# Editing a Minibinder Against a Spo0E-like Protein

The target is a Spo0E-like sporulation regulatory protein from Xenorhabdus, or possibly one domain of it. Its binding site is mostly helical and mixes charged, polar and hydrophobic side chains.

Target sequence: MNDQQAIQPHQQRVIDEKKELDERIEKLSDFIGSATYYKLNEVDQILLDTQLSTMKLYCEILHRRFRRF

Starting 94-residue minibinder: SLAEARRRFKKEIREVHRALSRQPDNASATIVLLLVLRVIVLIEDLLEVDPDNEDAKRALEALREAVQALANGESPAPVRRRVVEIASEILATQ

Predicted starting complex, target first:
Amino acid sequence: MNDQQAIQPHQQRVIDEKKELDERIEKLSDFIGSATYYKLNEVDQILLDTQLSTMKLYCEILHRRFRRF
Amino acid sequence: SLAEARRRFKKEIREVHRALSRQPDNASATIVLLLVLRVIVLIEDLLEVDPDNEDAKRALEALREAVQALANGESPAPVRRRVVEIASEILATQ
């Protein structure tokens, strides 16, 4: 189990993308909990809820890809 | 810890349950599939820390059938409603 390896460039890109996505997820999650969010019309609220869930799915997919490197 | 993992699971399931419940009946199969996949990965994560959770296993089986139904071209509206019910049931038991 001495599988020492440097992170490859394509692996680093996945790591960087996931980090940026995590930051965006946090910001959207905070907005969805805000008073401003509840003042939006229902369709915009639904789209934001959907966006958050799909961003989290994408983030989990990136995580699973990283684990396979 | 298991307790922390279950708290995170409940929070995340409530969130996607809300997103699924609020979809209109004309939501596309693609949107429904993506939300169902989110539920599936959450239950898979729960089963990693709680592998003997029979309610979670049963929910996962039913959700995989829902994914197959969408892949087979079944209408997304009744599939979405079935998944909402599955998510409600797992929330009630966890």
């Amino acid at each position: 189990m001495n599988d020492q390896q440097a992170i490859q460039p394509h692996q680093q890109r996945v790591i960087d993308e996931k980090k940026e996505l995590d930051e965006r997820i946090e910001k959207l999650s905070d907005f969805i909990g805000s008073a401003t969010y509840y003042k939006l019309n229902e369709v915009d609220q639904i789209l934001l809820d959907t966006q958050l869930s799909t961003m989290k799915l994408y983030c989990e997919i990136l995580h699973r890809r990283f684990r396979r490197f | 810890s298991l307790a922390e993992a279950r708290r995170r699971f409940k929070k995340e399931i409530r969130e996607v349950h809300r997103a699924l419940s609020r979809q209109p009946d004309n939501a596309s199969a693609t949107i429904v599939l993506l939300l169902v996949l989110r539920v599936i990965v959450l239950i898979e994560d729960l089963l990693e820390v709680d592998p003997d959770n029979e309610d979670a296993k049963r929910a996962l089986e039913a959700l995989r059938e829902a994914v197959q139904a969408l892949a087979n071209g079944e209408s997304p509206a009744p599939v979405r409603r079935r998944v909402v019910e599955i998510a409600s049931e797992i929330l009630a038991t966890q």

All structures and effects on binding described here are computational predictions rather than measurements. Each variant is made from, and compared with, the working design, meaning the best design so far.

## 1. Glu15Gly

In the binder's first helix, Glu15 rests against target Leu52 and Lys56 and forms a salt bridge with the lysine. Changing it to glycine is predicted to reduce binding. Gly15 only grazes target Ser53, so lost contacts, and perhaps a less stable helix, are the likely cause.

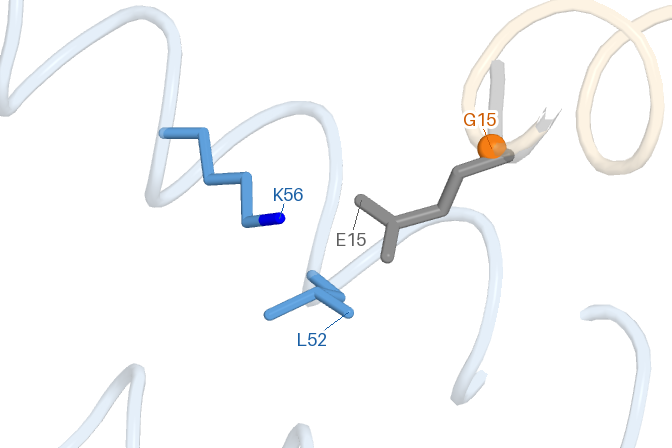
Glu15Gly, with the old residue in gray, the new one in orange, and target Leu52 and Lys56 in blue. In every panel, a dashed line is a polar contact in that particular model; the text counts only contacts that most of the models share.

## 2. Glu44Asp

In the binder's second helix, Glu44 forms a salt bridge with target Arg64. The computed effect of shortening it to aspartate is unfavorable. Asp44 cannot be placed reliably, but since the charge is unchanged, reach may matter.

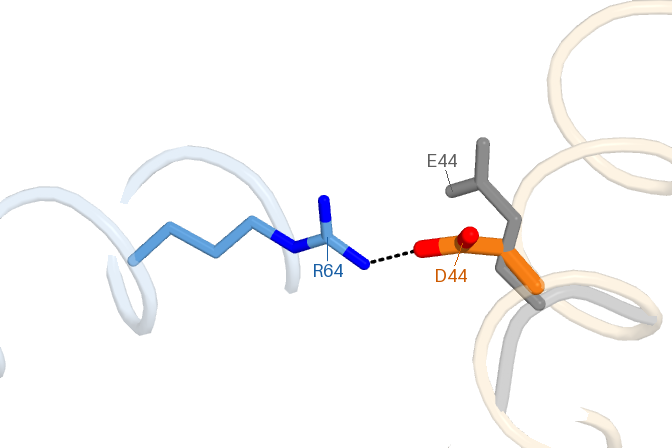
Glu44Asp beside target Arg64.

## 3. Gln23Leu, Val41Ala and Asn53Asp

Binder loop residue Gln23 hydrogen-bonds to target Thr50, and Val41, in the second helix, meets target Leu57, Glu60 and Arg64. Binder Asn53, in a loop, has no steady contact. The predicted verdict is a severely impaired binder. Its placement is uncertain, and no single edit can be blamed.

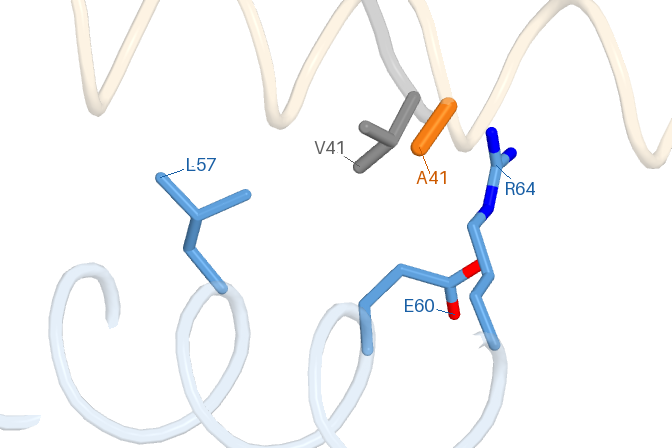
Val41Ala with target Leu57, Glu60 and Arg64.

## 4. Leu37Val, Val41Ala and Glu44Gly

Along the binder's second helix, Leu37 and Val41 both touch target Leu57, while Glu44 pairs with target Arg64. With these edits, the modelled interaction is badly undermined. No dependable arrangement emerges, possibly because shrinking all three side chains strips one face of the helix.

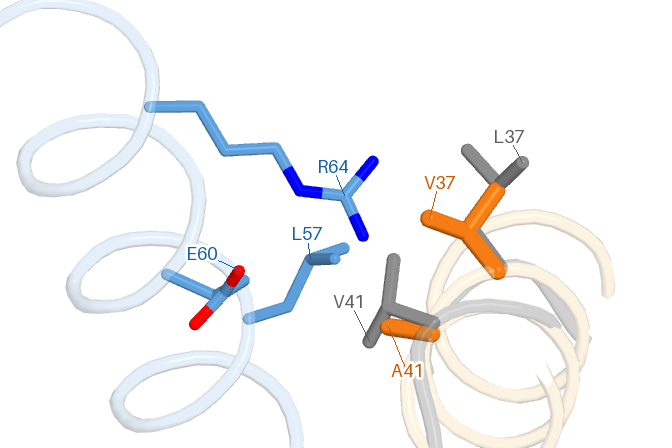
Val41Ala and Leu37Val, overlaid on the earlier pose, with target Leu57, Glu60 and Arg64.

## 5. Arg22Leu, Ile31Asn and Glu44Tyr

Binder Arg22, in the first helix, hydrogen-bonds to target Tyr37 and Gln45, lies against Ile46 and forms a salt bridge with Asp49. Binder Ile31 brushes target Thr50, and binder Glu44 pairs with target Arg64. The combination is a large predicted loss for binding. The new contacts are uncertain, though removing two salt bridges plausibly contributes.

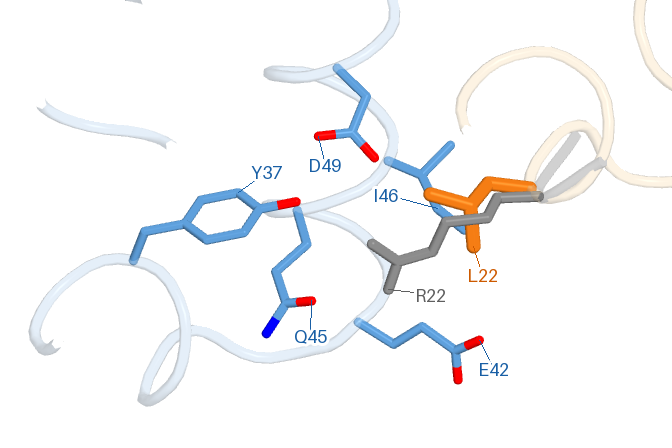
Arg22Leu, overlaid on the earlier pose, with target Tyr37, Glu42, Gln45, Ile46 and Asp49.

## 6. Asp45Asn

Binder Asp45, in the second helix, forms a salt bridge with target Arg64 but sits near the negatively charged target Glu60. Asparagine is predicted to improve binding. Asn45 hydrogen-bonds to both residues, and binder Ile31 settles against target Thr50. The neutral amide probably relieves repulsion while suiting partners of either charge. This variant becomes the working design.

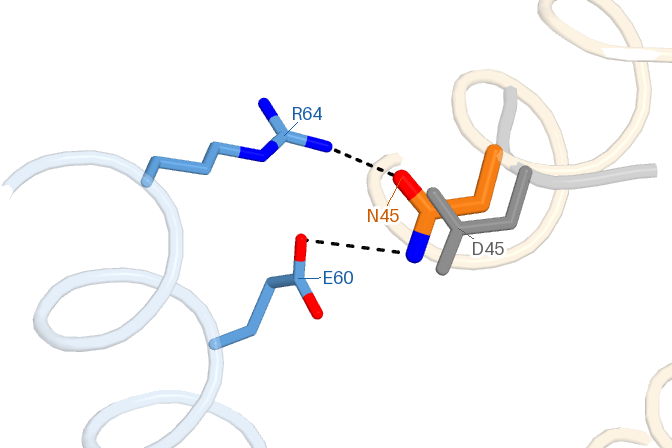
Asp45Asn with target Glu60 and Arg64.

## 7. Glu44Trp

Tryptophan replaces binder Glu44, the acidic partner of target Arg64. The computed effect is strongly unfavorable. The ring's position is unresolved, but it cannot form a salt bridge, and its bulk may add to the cost.

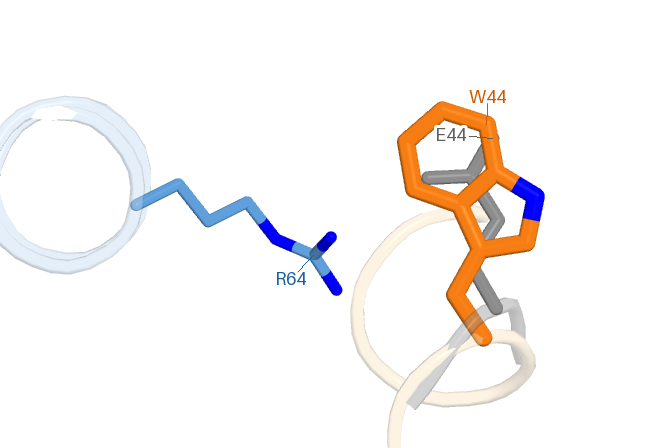
Glu44Trp beside target Arg64.

## 8. Glu12Asp, Val41Trp and Glu44Ile

Binder Glu12 and Glu44 form salt bridges with target Lys56 and Arg64, respectively, and binder Val41 nestles against target Leu57, Glu60 and Arg64. The prediction is a much poorer binder, with no reliable placement. Crowding at position 41 and lost charge pairing are both plausible, but cannot be separated.

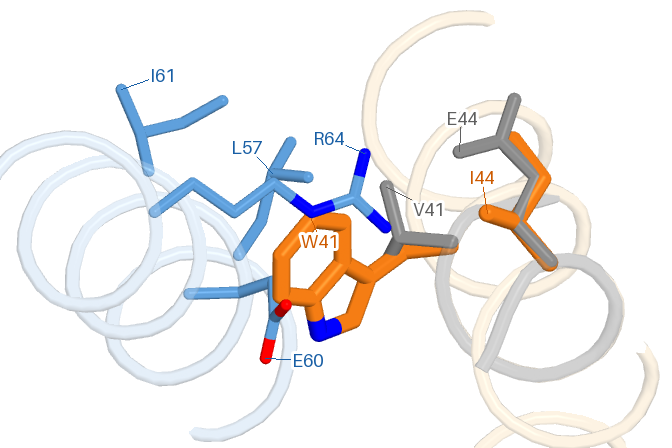
Val41Trp and Glu44Ile, overlaid on the earlier pose, with target Leu57, Glu60, Ile61 and Arg64.

## 9. Arg22Val

Binder Arg22 engages target Tyr37, Gln45, Ile46 and Asp49. With valine in its place, the predicted interaction is undermined. Only the Ile46 contact survives, suggesting that hydrophobic contact cannot replace arginine's polar network.

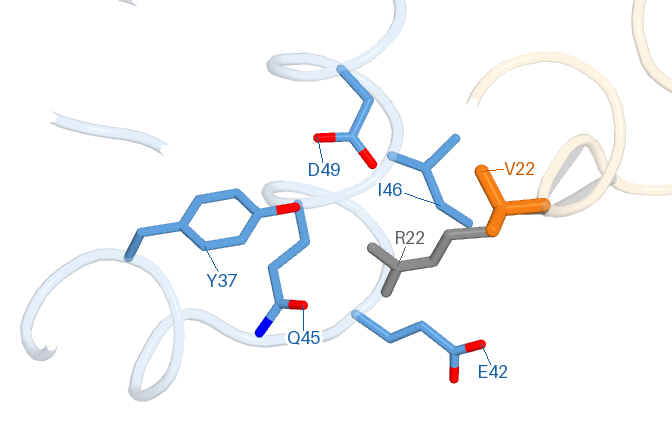
Arg22Val with target Tyr37, Glu42, Gln45, Ile46 and Asp49.

## 10. Glu15Thr, Arg18Trp and Asn45Arg

Binder Glu15 touches target Leu52 and Lys56, binder Arg18 bonds with target Tyr37 and Asp49, and binder Asn45 links target Glu60 and Arg64. Together, the edits are a large computed loss for binding. The new geometry is unclear, but a lost salt bridge to Asp49 and a positive charge near Arg64 could both contribute.

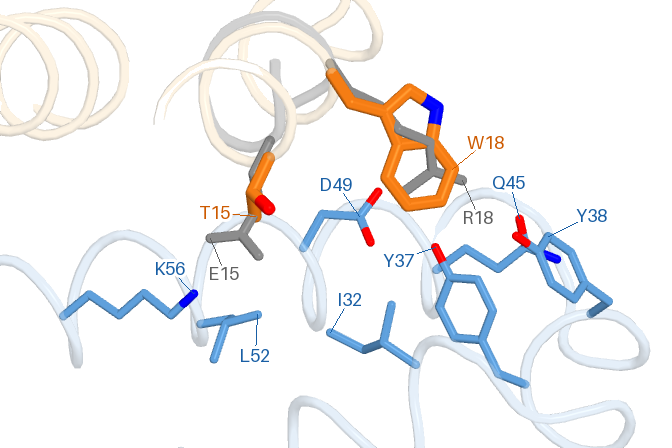
Arg18Trp and Glu15Thr with target residues including Tyr37, Asp49, Leu52 and Lys56.

## 11. Arg22Tyr

Tyrosine replaces binder Arg22, which bonds with target Tyr37, Gln45 and Asp49 and leans on Ile46. The variant is expected to reduce binding. Tyr22 keeps only the Ile46 contact, while binder Arg18 comes to rest against target Tyr37. A hydroxyl apparently cannot stand in for arginine's charge and multiple hydrogen-bond donors.

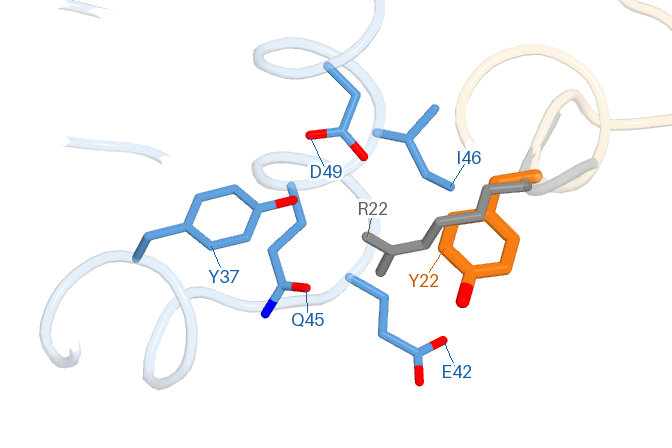
Arg22Tyr with target Tyr37, Glu42, Gln45, Ile46 and Asp49.

## 12. Glu15Phe, Leu33Ser and Ala92Glu

Binder Glu15 contacts target Leu52 and Lys56, whereas Leu33 and Ala92, in the binder's second and fourth helices, have no steady target contact. The predicted effect is favorable.

Phe15 gives up the salt bridge and lies against target Ile32, Asp49 and Leu52, while binder Ala19 loses its contact with Asp49. The ring may cover surface that glycine could not. Ser33 and Glu92 still make no steady contact, but no variant isolates the source of the gain. All three edits enter the working design.

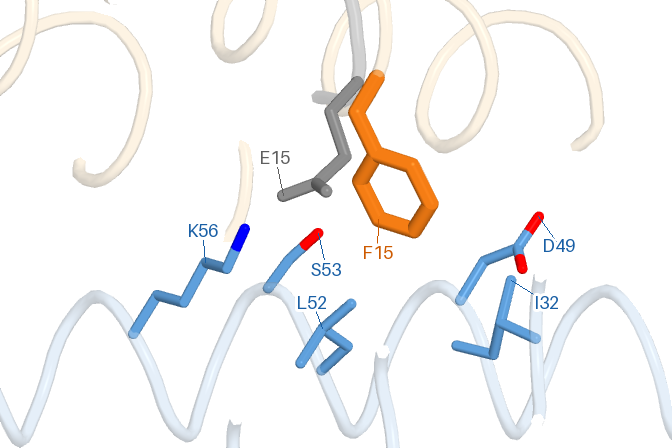
Glu15Phe with target Ile32, Asp49, Leu52, Ser53 and Lys56.

## 13. Arg38Val

Binder Arg38, in the second helix, lies against target Lys56 although both are positive. The computed verdict on valine is an impaired binder. Val38 touches target Ser53 and Leu57 instead. The contacts do not readily explain this loss, since the edit also removes a pairing of like charges.

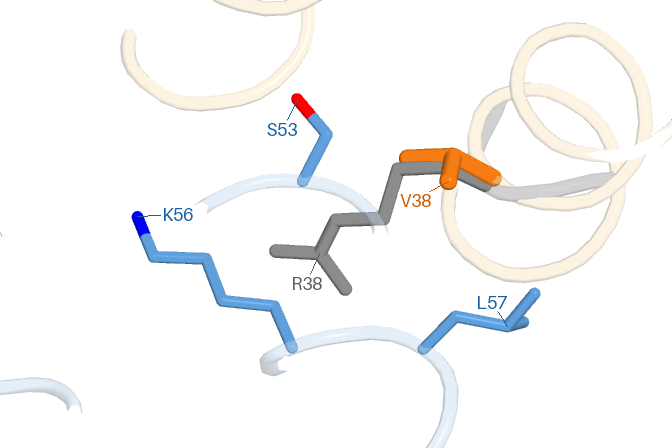
Arg38Val with target Ser53, Lys56 and Leu57.

## 14. Leu37Gln

Binder Leu37 rests against target Leu57. With glutamine there, the modelled interaction is reinforced. Gln37 keeps the same partner, and binder Ile31 loses its packing against target Thr50, so the contacts do not explain the gain. The edit joins the working design.

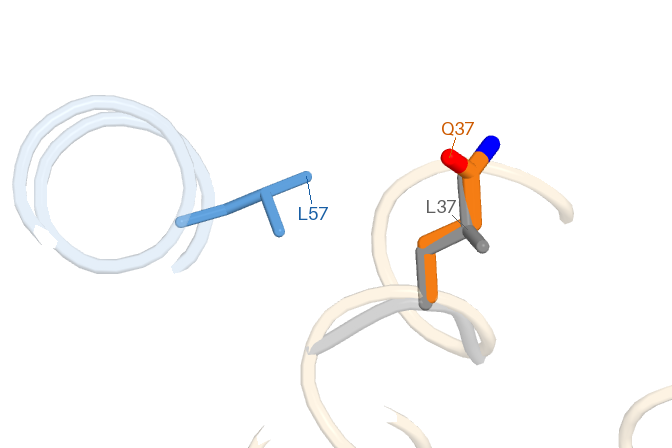
Leu37Gln beside target Leu57.

## 15. Arg22Pro, Leu34Phe and Glu44Ile

Binder Arg22 holds the network around target Asp49, binder Leu34 touches target Thr54, and binder Glu44 pairs with target Arg64. These edits are a heavy predicted loss for binding, and the complex has no well-defined arrangement. Two charged partners disappear, and proline may also distort the first helix.

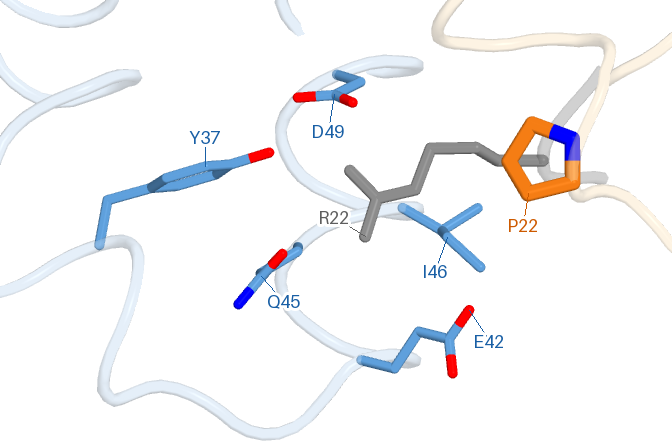
Arg22Pro, overlaid on the earlier pose, with target Tyr37, Glu42, Gln45, Ile46 and Asp49.

## 16. Gln23Asp

Binder Gln23 hydrogen-bonds to target Thr50. Aspartate is predicted to reduce binding sharply. Asp23 loses that bond and only skims target Ile46, perhaps because it is shorter, lacks a side-chain donor and brings negative charge toward target Asp49.

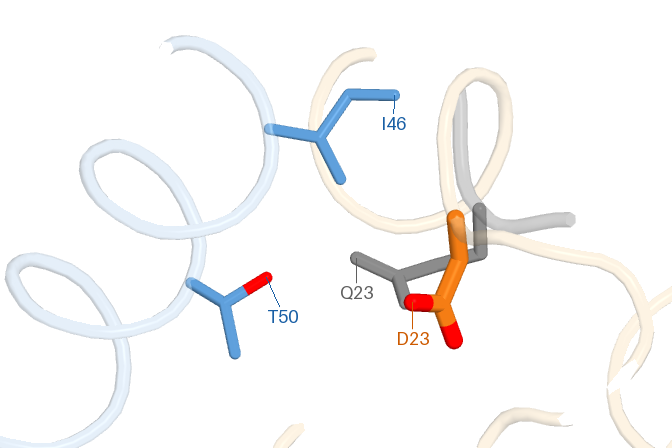
Gln23Asp with target Ile46 and Thr50.

## 17. Arg22Phe

Phenylalanine replaces binder Arg22, the partner of target Tyr37, Gln45, Ile46 and Asp49. The computed effect is strongly unfavorable. Like valine and tyrosine, it retains only Ile46, again implicating the lost polar network. The contacts do not explain why this loss is larger.

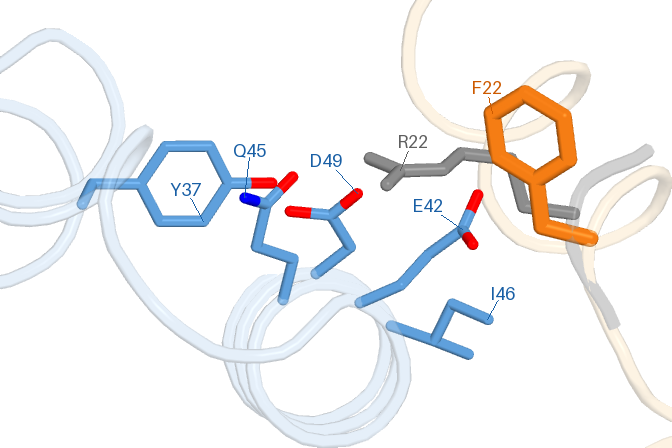
Arg22Phe with target Tyr37, Glu42, Gln45, Ile46 and Asp49.

## The final design

The best design is variant 14, which carries Glu15Phe, Leu33Ser, Leu37Gln, Asp45Asn and Ala92Glu. It is predicted to bind far better than the starting design, and its interface is modelled with confidence.

Final sequence: SLAEARRRFKKEIRFVHRALSRQPDNASATIVSLLVQRVIVLIENLLEVDPDNEDAKRALEALREAVQALANGESPAPVRRRVVEIASEILETQ

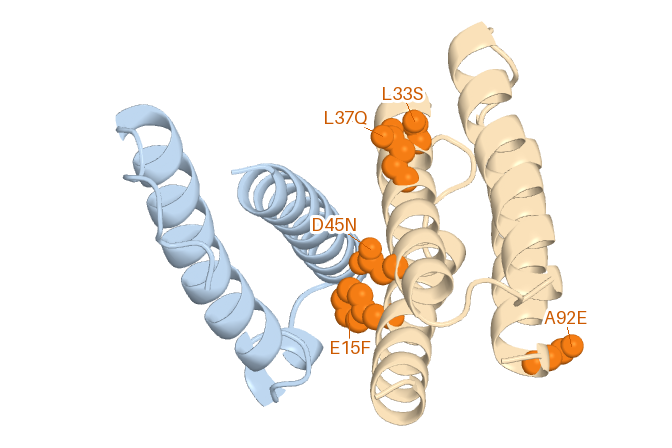
The final complex, with the target in pale blue, the binder in pale orange and the changed side chains as orange spheres.

## What this target wants from a binder

Along the binder's first helix and adjoining loop, the predictions favor arginine at 22 for target Tyr37, Gln45 and Asp49, and glutamine at 23 for target Thr50. Phenylalanine at 15 appears to suit target Ile32 and Leu52, although it is tested only alongside other edits. Binder Glu12 and Arg18 add salt bridges to target Lys56 and Asp49.

Along the second helix, they favor a neutral amide at 45 between target Glu60 and Arg64, glutamate at 44 for Arg64, glutamine over leucine at 37, and arginine over valine at 38. A compact valine at 41 seems worth keeping, though that evidence comes only from combined edits. In the final model, binder Leu34 and Leu35 also touch target Thr54 and Thr50, and binder Glu48 pairs with target Arg67.

The predictions argue against hydrophobic or aromatic replacements for binder Arg22, aspartate at 23, glycine at 15, and shortening or neutralizing Glu44.